# A helical minibinder against a cyclic nucleotide-binding protein

The starting design is an 87-residue minibinder that lays two helices against a cyclic nucleotide-binding protein, possibly a single domain of it, from unclassified Anaerolineaceae. All structures and binding effects here are computed; nothing has been measured.

Target: MANLIPIDTLKKFSLFQDFKEEDLARIQKLLHYRAVEKDEIILLKGELSDQLIFVEKGWFKSEKTSKEGRQQTLRFIGPKEVINEYSVFSEEPNAATIIALEKADIYYLNKSDVEVLLDQSSSFARAVIVNLAKRIQILLNHVENLSLYSVEQRLARYLLDEAKDGIVRRQTWKTQAEIAAHLGTVVDVVNRILQKFERQGLISISRKLIKILDSDRLKAITEKFE

Starting binder: DIEERVAVAEIDFDYFEETVNQELAILRHLLRRVDRLAERGSGADPAEIRELQAMLRDQIRLLEEKKGEARARLEALRAEQRRERAQ

Backbone model:
Amino acid sequence: MANLIPIDTLKKFSLFQDFKEEDLARIQKLLHYRAVEKDEIILLKGELSDQLIFVEKGWFKSEKTSKEGRQQTLRFIGPKEVINEYSVFSEEPNAATIIALEKADIYYLNKSDVEVLLDQSSSFARAVIVNLAKRIQILLNHVENLSLYSVEQRLARYLLDEAKDGIVRRQTWKTQAEIAAHLGTVVDVVNRILQKFERQGLISISRKLIKILDSDRLKAITEKFE
Amino acid sequence: DIEERVAVAEIDFDYFEETVNQELAILRHLLRRVDRLAERGSGADPAEIRELQAMLRDQIRLLEEKKGEARARLEALRAEQRRERAQ
């Protein structure tokens, strides 16, 4: 049992936030550690997977091929996030390919242990259901905003709200993950709209910051489609 | 401008529909397992089992409804595109 994940670290995952300590200790003992190298594919779209994965350190991307045949980056996935809930809980093939963007540390539960927990622990089943309900509510809150102007309006408002002296600071994977999650959309859509705003002279984008160049025009976008 | 709006909306709606379908698959799987707990009579509180079943069924119904609403919104935008192309 060397290298057990700390209980306090387990609590940082949303799935485990409401677990009692004795339940967390049971899960702690079932977790297995794995080191992952940069560019390693840990899940391949279309394959069946038997591991529920918990990210301790490092960043991953989720991608798939669009209907038009282009690769789409769906999400950046970072520390304290869970991967592969779909395949493990639904018994369906992986919906996306997951690739390490850097050297990473993960823990995983084998599917057989997840199934035992579901069958023997109503508190575990309840936690999974409540966690799904929270994700669903976030999805539903964005249903009315599933057009370009709705996403543009939300991105413009996000930039105006987050800016300090006209500047939004960027941390590569984390900032883009936060924006995409806040908007309820994929990273590629966020990037497309940011590039549109830059082409229009509303913002300038560099590696470490987004600078607002024309806040009046950006604000007008937030008001156009209400 | 409408052409780009539709292109982005197509990507966004595809992601939304796929995400909803993934959540539905998980919910249906969990409902089957919770139903098995009810059938076994395994000592779990029957009222708690019924609560879990109700939660799952409610979430499934809500997601199916909202998926239909999202599709209708995409079709409305496509109709706008067709009208502007006719100009």
């Amino acid at each position: 049992m060397a290298n057990l994940i700390p209980i306090d670290t387990l609590k940082k995952f949303s799935l485990f936030q409401d677990f009692k300590e004795e339940d967390l200790a049971r899960i702690q003992k079932l977790l297995h550690y794995r080191a992952v190298e940069k560019d390693e594919i840990i899940l391949l779209k279309g394959e069946l997977s038997d591991q529920l994965i918990f990210v301790e350190k490092g960043w991953f991307k989720s991608e798939k091929t669009s209907k038009e045949g282009r690769q789409q980056t769906l999400r950046f996935i970072g520390p304290k996030e869970v991967i592969n809930e779909y395949s493990v809980f639904s018994e369906e093939p992986n919906a996306a390919t997951i690739i390490a963007l850097e050297k990473a540390d993960i823990y995983y539960l084998n599917k057989s242990d997840v199934e035992v927990l579901l069958d023997q622990s109503s508190s575990f089943a309840r936690a999974v259901i409540v966690n799904l309900a929270k994700r669903i509510q976030i999805l539903l809150n964005h249903v009315e905003n599933l057009s370009l102007y709705s996403v543009e309006q939300r991105l413009a408002r996000y930039l105006l709200d987050e800016a300090k002296d006209g500047i939004v600071r960027r941390q590569t994977w984390k900032t883009q993950a936060e924006i995409a999650a806040h908007l309820g959309t994929v990273v590629d859509v966020v990037n497309r709209i940011l590039q549109k705003f830059e082409r229009q002279g509303l913002i300038s984008i560099s590696r470490k910051l987004i600078k607002i160049l024309d806040s009046d025009r950006l604000k007008a976008i937030t008001e156009k489609f209400e | 401008d409408i052409e780009e709006r539709v292109a982005v909306a197509e990507i966004d709606f595809d992601y939304f529909e796929e995400t909803v379908n993934q959540e539905l698959a998980i919910l249906r799987h969990l409902l089957r397992r919770v139903d098995r707990l009810a059938e076994r009579g395994s000592g779990a509180d029957p009222a708690e089992i019924r609560e879990l079943q109700a939660m799952l069924r409610d979430q499934i119904r809500l997601l199916e409804e909202k998926k239909g609403e999202a599709r209708a919104r995409l079709e409305a935008l496509r109709a706008e595109q067709r009208r502007e192309r006719a100009q």

Binder helix 1 runs from the target's Lys196 and Val189, past Leu139 and Tyr86, to Asp119. Helix 2 returns along the target's Ile129, Ile136 and Leu140. Each variant carries mutations in the binder and is compared with the parent, the best design so far.

## The first turns of helix 1

Pick the word for the E4W variant's predicted binding: stronger or weaker? Neither; about equal. Glu4 rests against target Lys196. Tryptophan also covers target Arg192 and Ile193 and hydrogen-bonds to Glu152, but binder Phe16 loses target Leu139. The extra coverage brings no clear gain, and the parent stays.

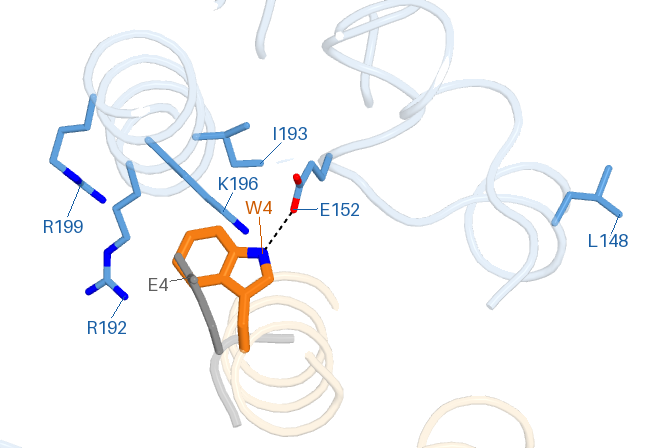
E4W near target Glu152, Arg192, Ile193 and Lys196, with the old side chain gray, the new one orange and target residues blue. Only one of the repeated predictions is pictured each time, with dashes for its possible hydrogen bonds; the text follows the consensus of the predictions, so the two can differ.

Is F13L predicted to weaken binding? No, binding looks unaffected. Neither side chain holds a steady contact with the target, so there is probably little to lose. Phe13 remains.

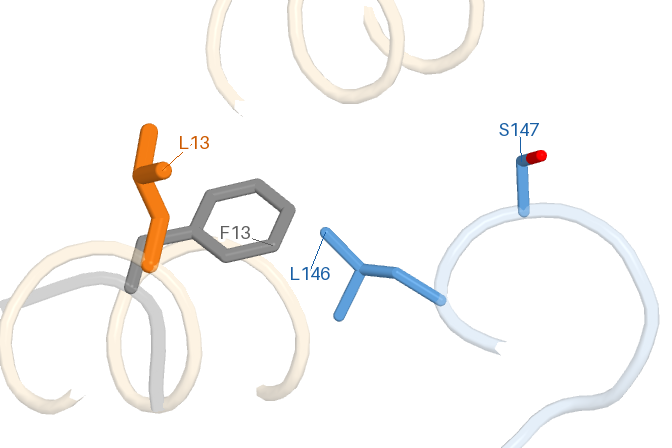
F13L with target Leu146 and Ser147.

## Both helices along the target's helical face

Should we expect the A9L, R33S, K66W variant to keep, gain or lose binding? It is likely to keep it. Leu9 grazes target Leu146, and Trp66 extends lysine's contact with target Leu140 to Val143. Ser33 gives up arginine's salt bridge to target Asp119. Gains and losses may cancel, or all may be small; none of the three is kept.

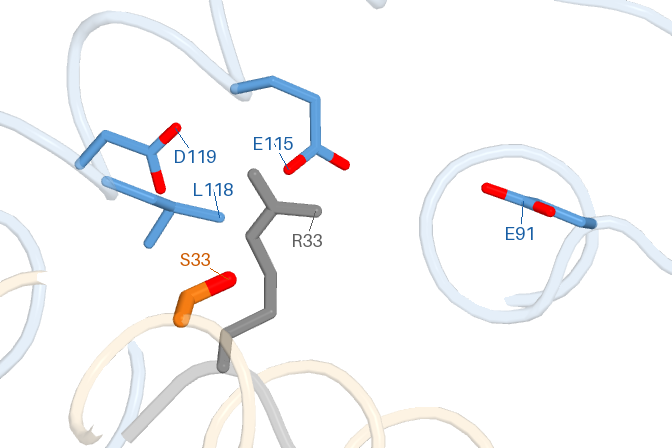
R33S with target Glu115, Leu118 and Asp119.

Which word fits the modelled binding of Q59L, stronger or weaker? Stronger. On helix 2, leucine touches the same target residues as glutamine, Ala133 and Ile136, while binder Leu30 picks up target Val128. Replacing a polar amide on this nonpolar patch probably lowers the cost of shedding water. This variant becomes the parent.

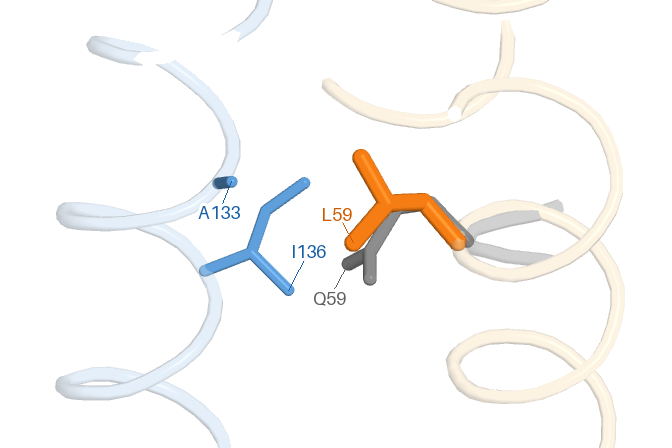
Q59L with target Ala133 and Ile136.

Do E18K, E51R and L52F together weaken predicted binding? Yes, by a large margin. Glu18 and Glu51 form salt bridges with target Lys64 and Arg126, and both replacements put positive charge beside positive charge. Phe52 retains leucine's partners, target Arg126 and Ile129, but binder Glu48 loses its hydrogen bond to target Ser122. Repulsion is a plausible cause, though the added bulk could matter too. The variant is dropped.

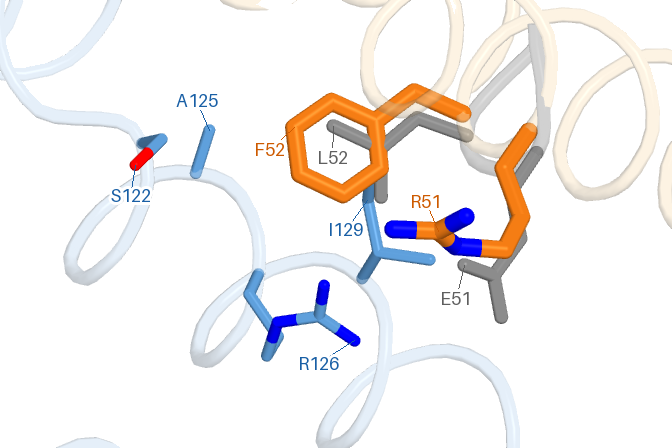
L52F and E51R with target Ser122, Arg126 and Ile129.

What would you expect of E18D, A25D and E51R: binding kept, gained or lost? Probably kept. Asp18 preserves the bridge to target Lys64. Asp25 adds a hydrogen bond to target Tyr86, which alanine merely touches, but lies near the like-charged Glu92. Arg51 now makes no steady contact, and binder Glu48 again loses target Ser122. So the Glu51 bridge seems dispensable, and E51R alone is unlikely to explain the previous loss. The parent is unchanged.

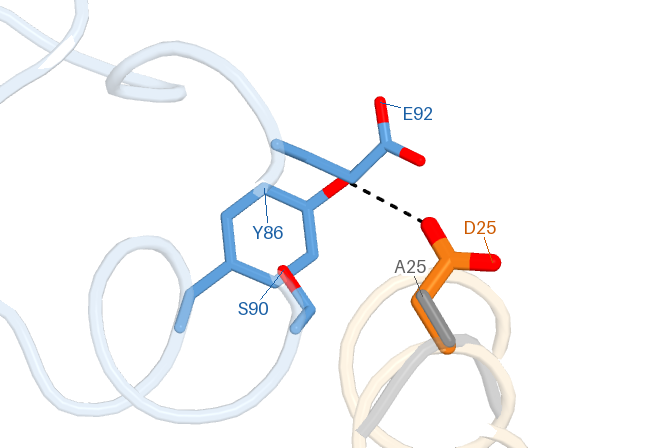
A25D with target Tyr86, Ser90 and Glu92.

Stronger or weaker: what is the prediction for L27M, R40Y and L52I? Weaker. Met27 keeps target Ile136 and adds Leu132, while position 40 has no steady contact either way. Ile52 loses target Arg126 and only brushes Ile129. Isoleucine branches closer to the backbone than leucine and may fit less well, but this variant cannot isolate that effect. It is set aside.

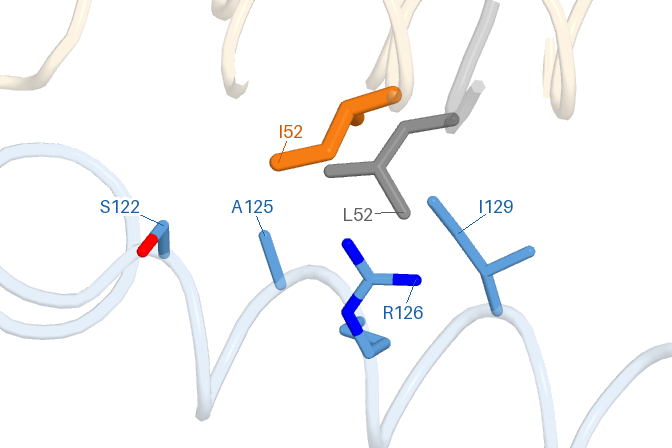
L52I with target Ser122, Arg126 and Ile129.

Does L27Q weaken binding in the model? No, it looks unaffected. Glutamine still lies on target Ile136, although nearby contacts slip, including that of binder Ile26 with target Leu132. Position 27 apparently tolerates a polar group, but the parent keeps leucine.

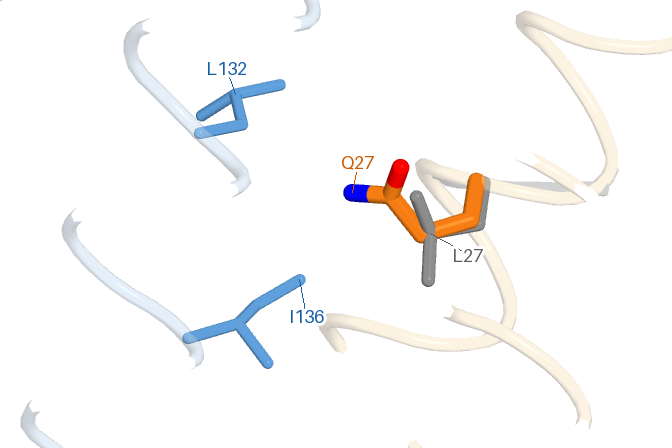
L27Q with target Leu132 and Ile136.

Is the L56M variant expected to keep, gain or lose binding? It should keep it. Methionine, also nonpolar, takes over leucine's contact with target Ile129 and seems to serve equally well. Leu56 stays.

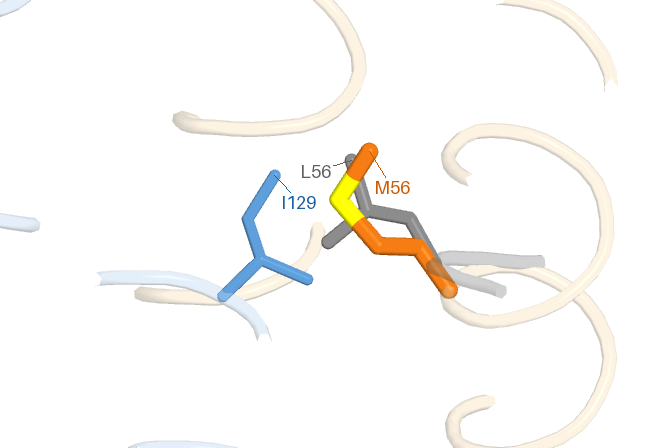
L56M with target Ile129.

## The length of helix 1 and its neighbours

Choose a word for the computed binding of E4G: stronger or weaker? Neither; about the same. In this parent Glu4 forms a salt bridge with target Lys196, which glycine abandons. A bridge at the interface's edge may be worth little because water competes for both charges. The mutation is not adopted.

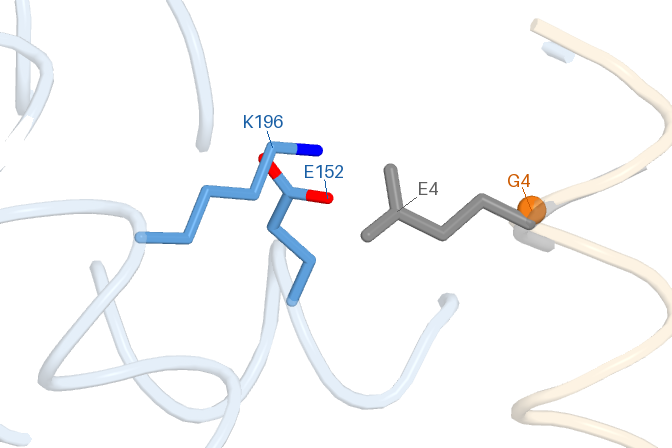
E4G with target Glu152 and Lys196.

Are F16S, E18S and L56S predicted to weaken binding? Yes, they are. Ser16 loses phenylalanine's hold on target Leu139 and Val143, Ser18 loses the bridge to target Lys64, and Ser56 scarcely reaches target Ile129. Small polar side chains probably leave the nonpolar patches poorly covered, though blame cannot be divided among the three. The parent stands.

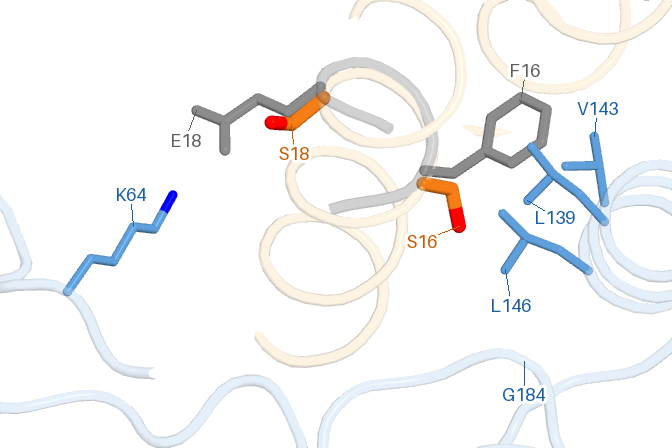
F16S and E18S with target Lys64, Leu139, Val143 and Leu146.

With L27M alone, do you expect binding to be kept, gained or lost? Most likely kept. Methionine sits on target Ile136 as leucine does. This points to L52I or R40Y in the earlier loss, with the contacts implicating L52I. The parent is retained.

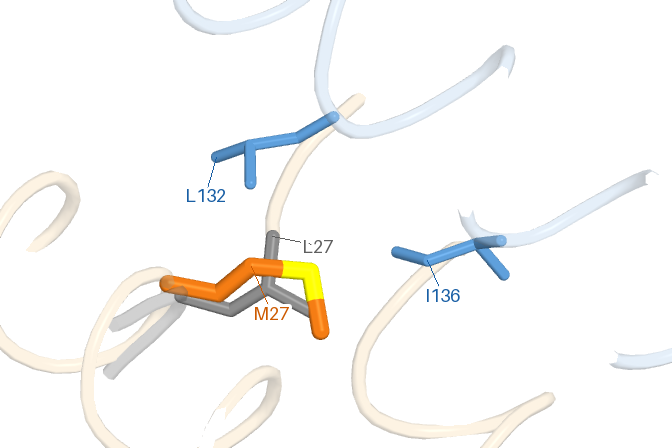
L27M with target Leu132 and Ile136.

Would you call the I11V variant's predicted binding stronger or weaker? Neither; roughly equal. Valine is one carbon smaller but still reaches target Val189, which seems sufficient. Ile11 remains.

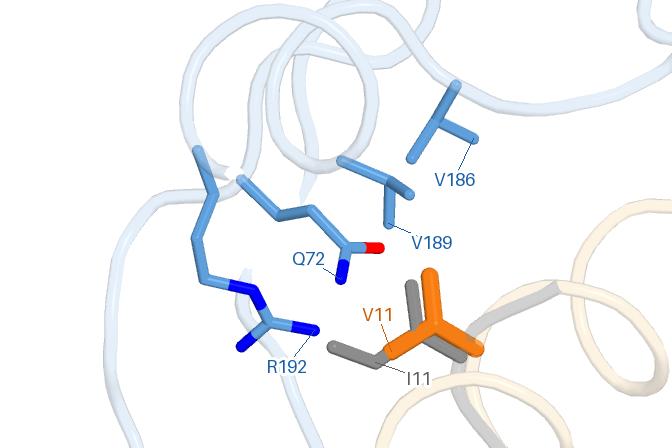
I11V with target Val186, Val189 and Arg192.

Is D12L expected to weaken binding? No, it is predicted to strengthen it. Asp12 has a salt bridge to target Arg154 and a hydrogen bond to Thr185. Leucine trades both for contact with target Leu146 and Val189, and binder Val8 gains target Leu148. Covering this nonpolar surface is apparently worth more than the polar bonds. This variant is the new parent.

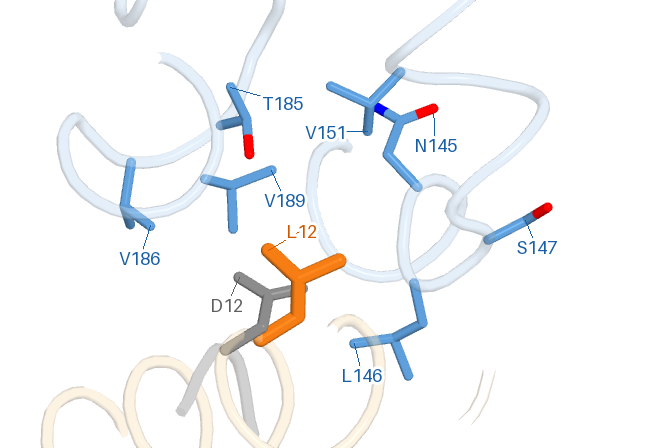
D12L with target Leu146, Thr185 and Val189.

Should V20L, L27A and L63P together keep, gain or lose binding? The variant is likely to gain binding. Val20 only skims target Leu139, whereas the longer leucine settles on Leu139 and Leu140. Ala27 gives up little, since leucine's contacts there are faint in this parent. Pro63 touches target Leu140, where Leu63 touches Ile136. Leu20 is a plausible contributor, but no mutation is isolated, and the contacts do not explain why a normally helix-disrupting proline is accepted. All three are carried forward.

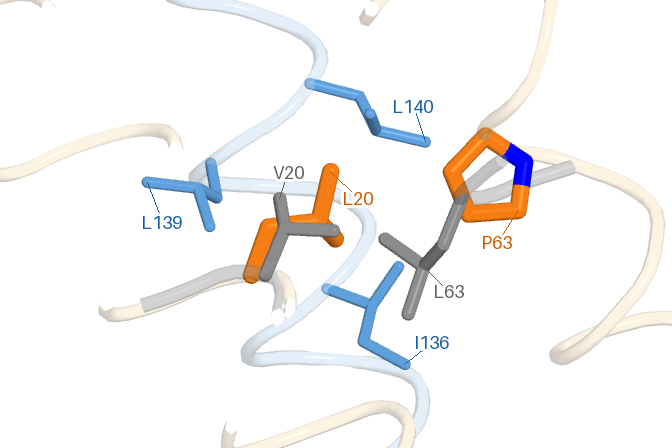
L63P and V20L with target Ile136, Leu139 and Leu140.

## Helix 1 beside target Tyr86 and Asp119

Is the word for Q22H's modelled binding stronger or weaker? Neither; about equal. Histidine lies against target Tyr86 just as glutamine does, and its ring brings no evident advantage. Gln22 stays.

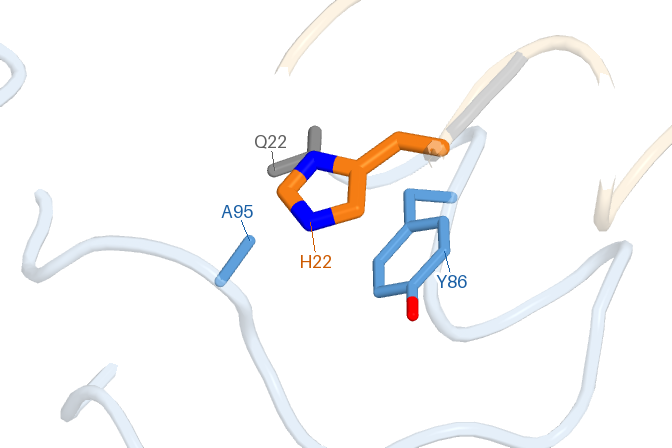
Q22H with target Tyr86 and Ala95.

Does R33V weaken predicted binding? No, it looks unchanged. Arg33 bridges to target Asp119, hydrogen-bonds to the backbone of Glu115 and rests on Leu118. Valine retains only glancing contact, but binder Arg40 now pairs with target Asp119, which may compensate. The parent keeps Arg33.

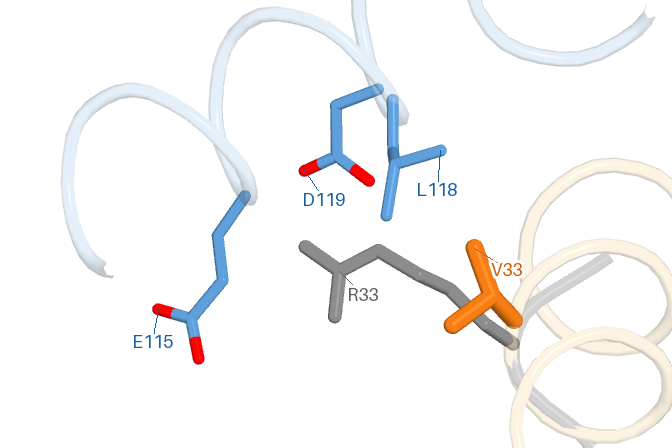
R33V with target Glu115, Leu118 and Asp119.

## The whole interface

The best design carries D12L, V20L, L27A, Q59L and L63P. It is predicted to bind far better than the start, with a confidently modelled interface.

Final binder: DIEERVAVAEILFDYFEETLNQELAIARHLLRRVDRLAERGSGADPAEIRELQAMLRDLIRLPEEKKGEARARLEALRAEQRRERAQ

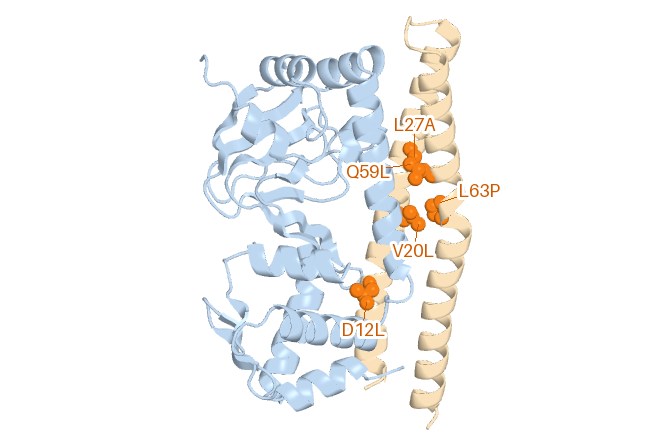
The final complex, with the target pale blue, the binder pale orange and side chains that differ from the start as orange spheres.

What does this target want? Above all, the predictions favor nonpolar side chains along its hydrophobic stripe. The clearest cases are binder Leu59 on target Ala133 and Ile136, and binder Leu12 on target Leu146 and Val189. Evidence from combined mutations also supports Phe16 and Leu20 over target Leu139 and Leu140, and Leu52 with leucine or methionine at 56 over target Ile129. An acidic residue at binder position 18 appears to suit target Lys64.

Binder positions 4, 11, 13, 22, 27 and 33 tolerate the substitutions tried, and Pro63 has support only alongside its companion mutations. The predictions argue against shrinking the hydrophobic anchors to serine and against crowding the target's basic residues with positive charge. They also suggest caution in reshaping Leu52, since both variants that change it are predicted to bind less well.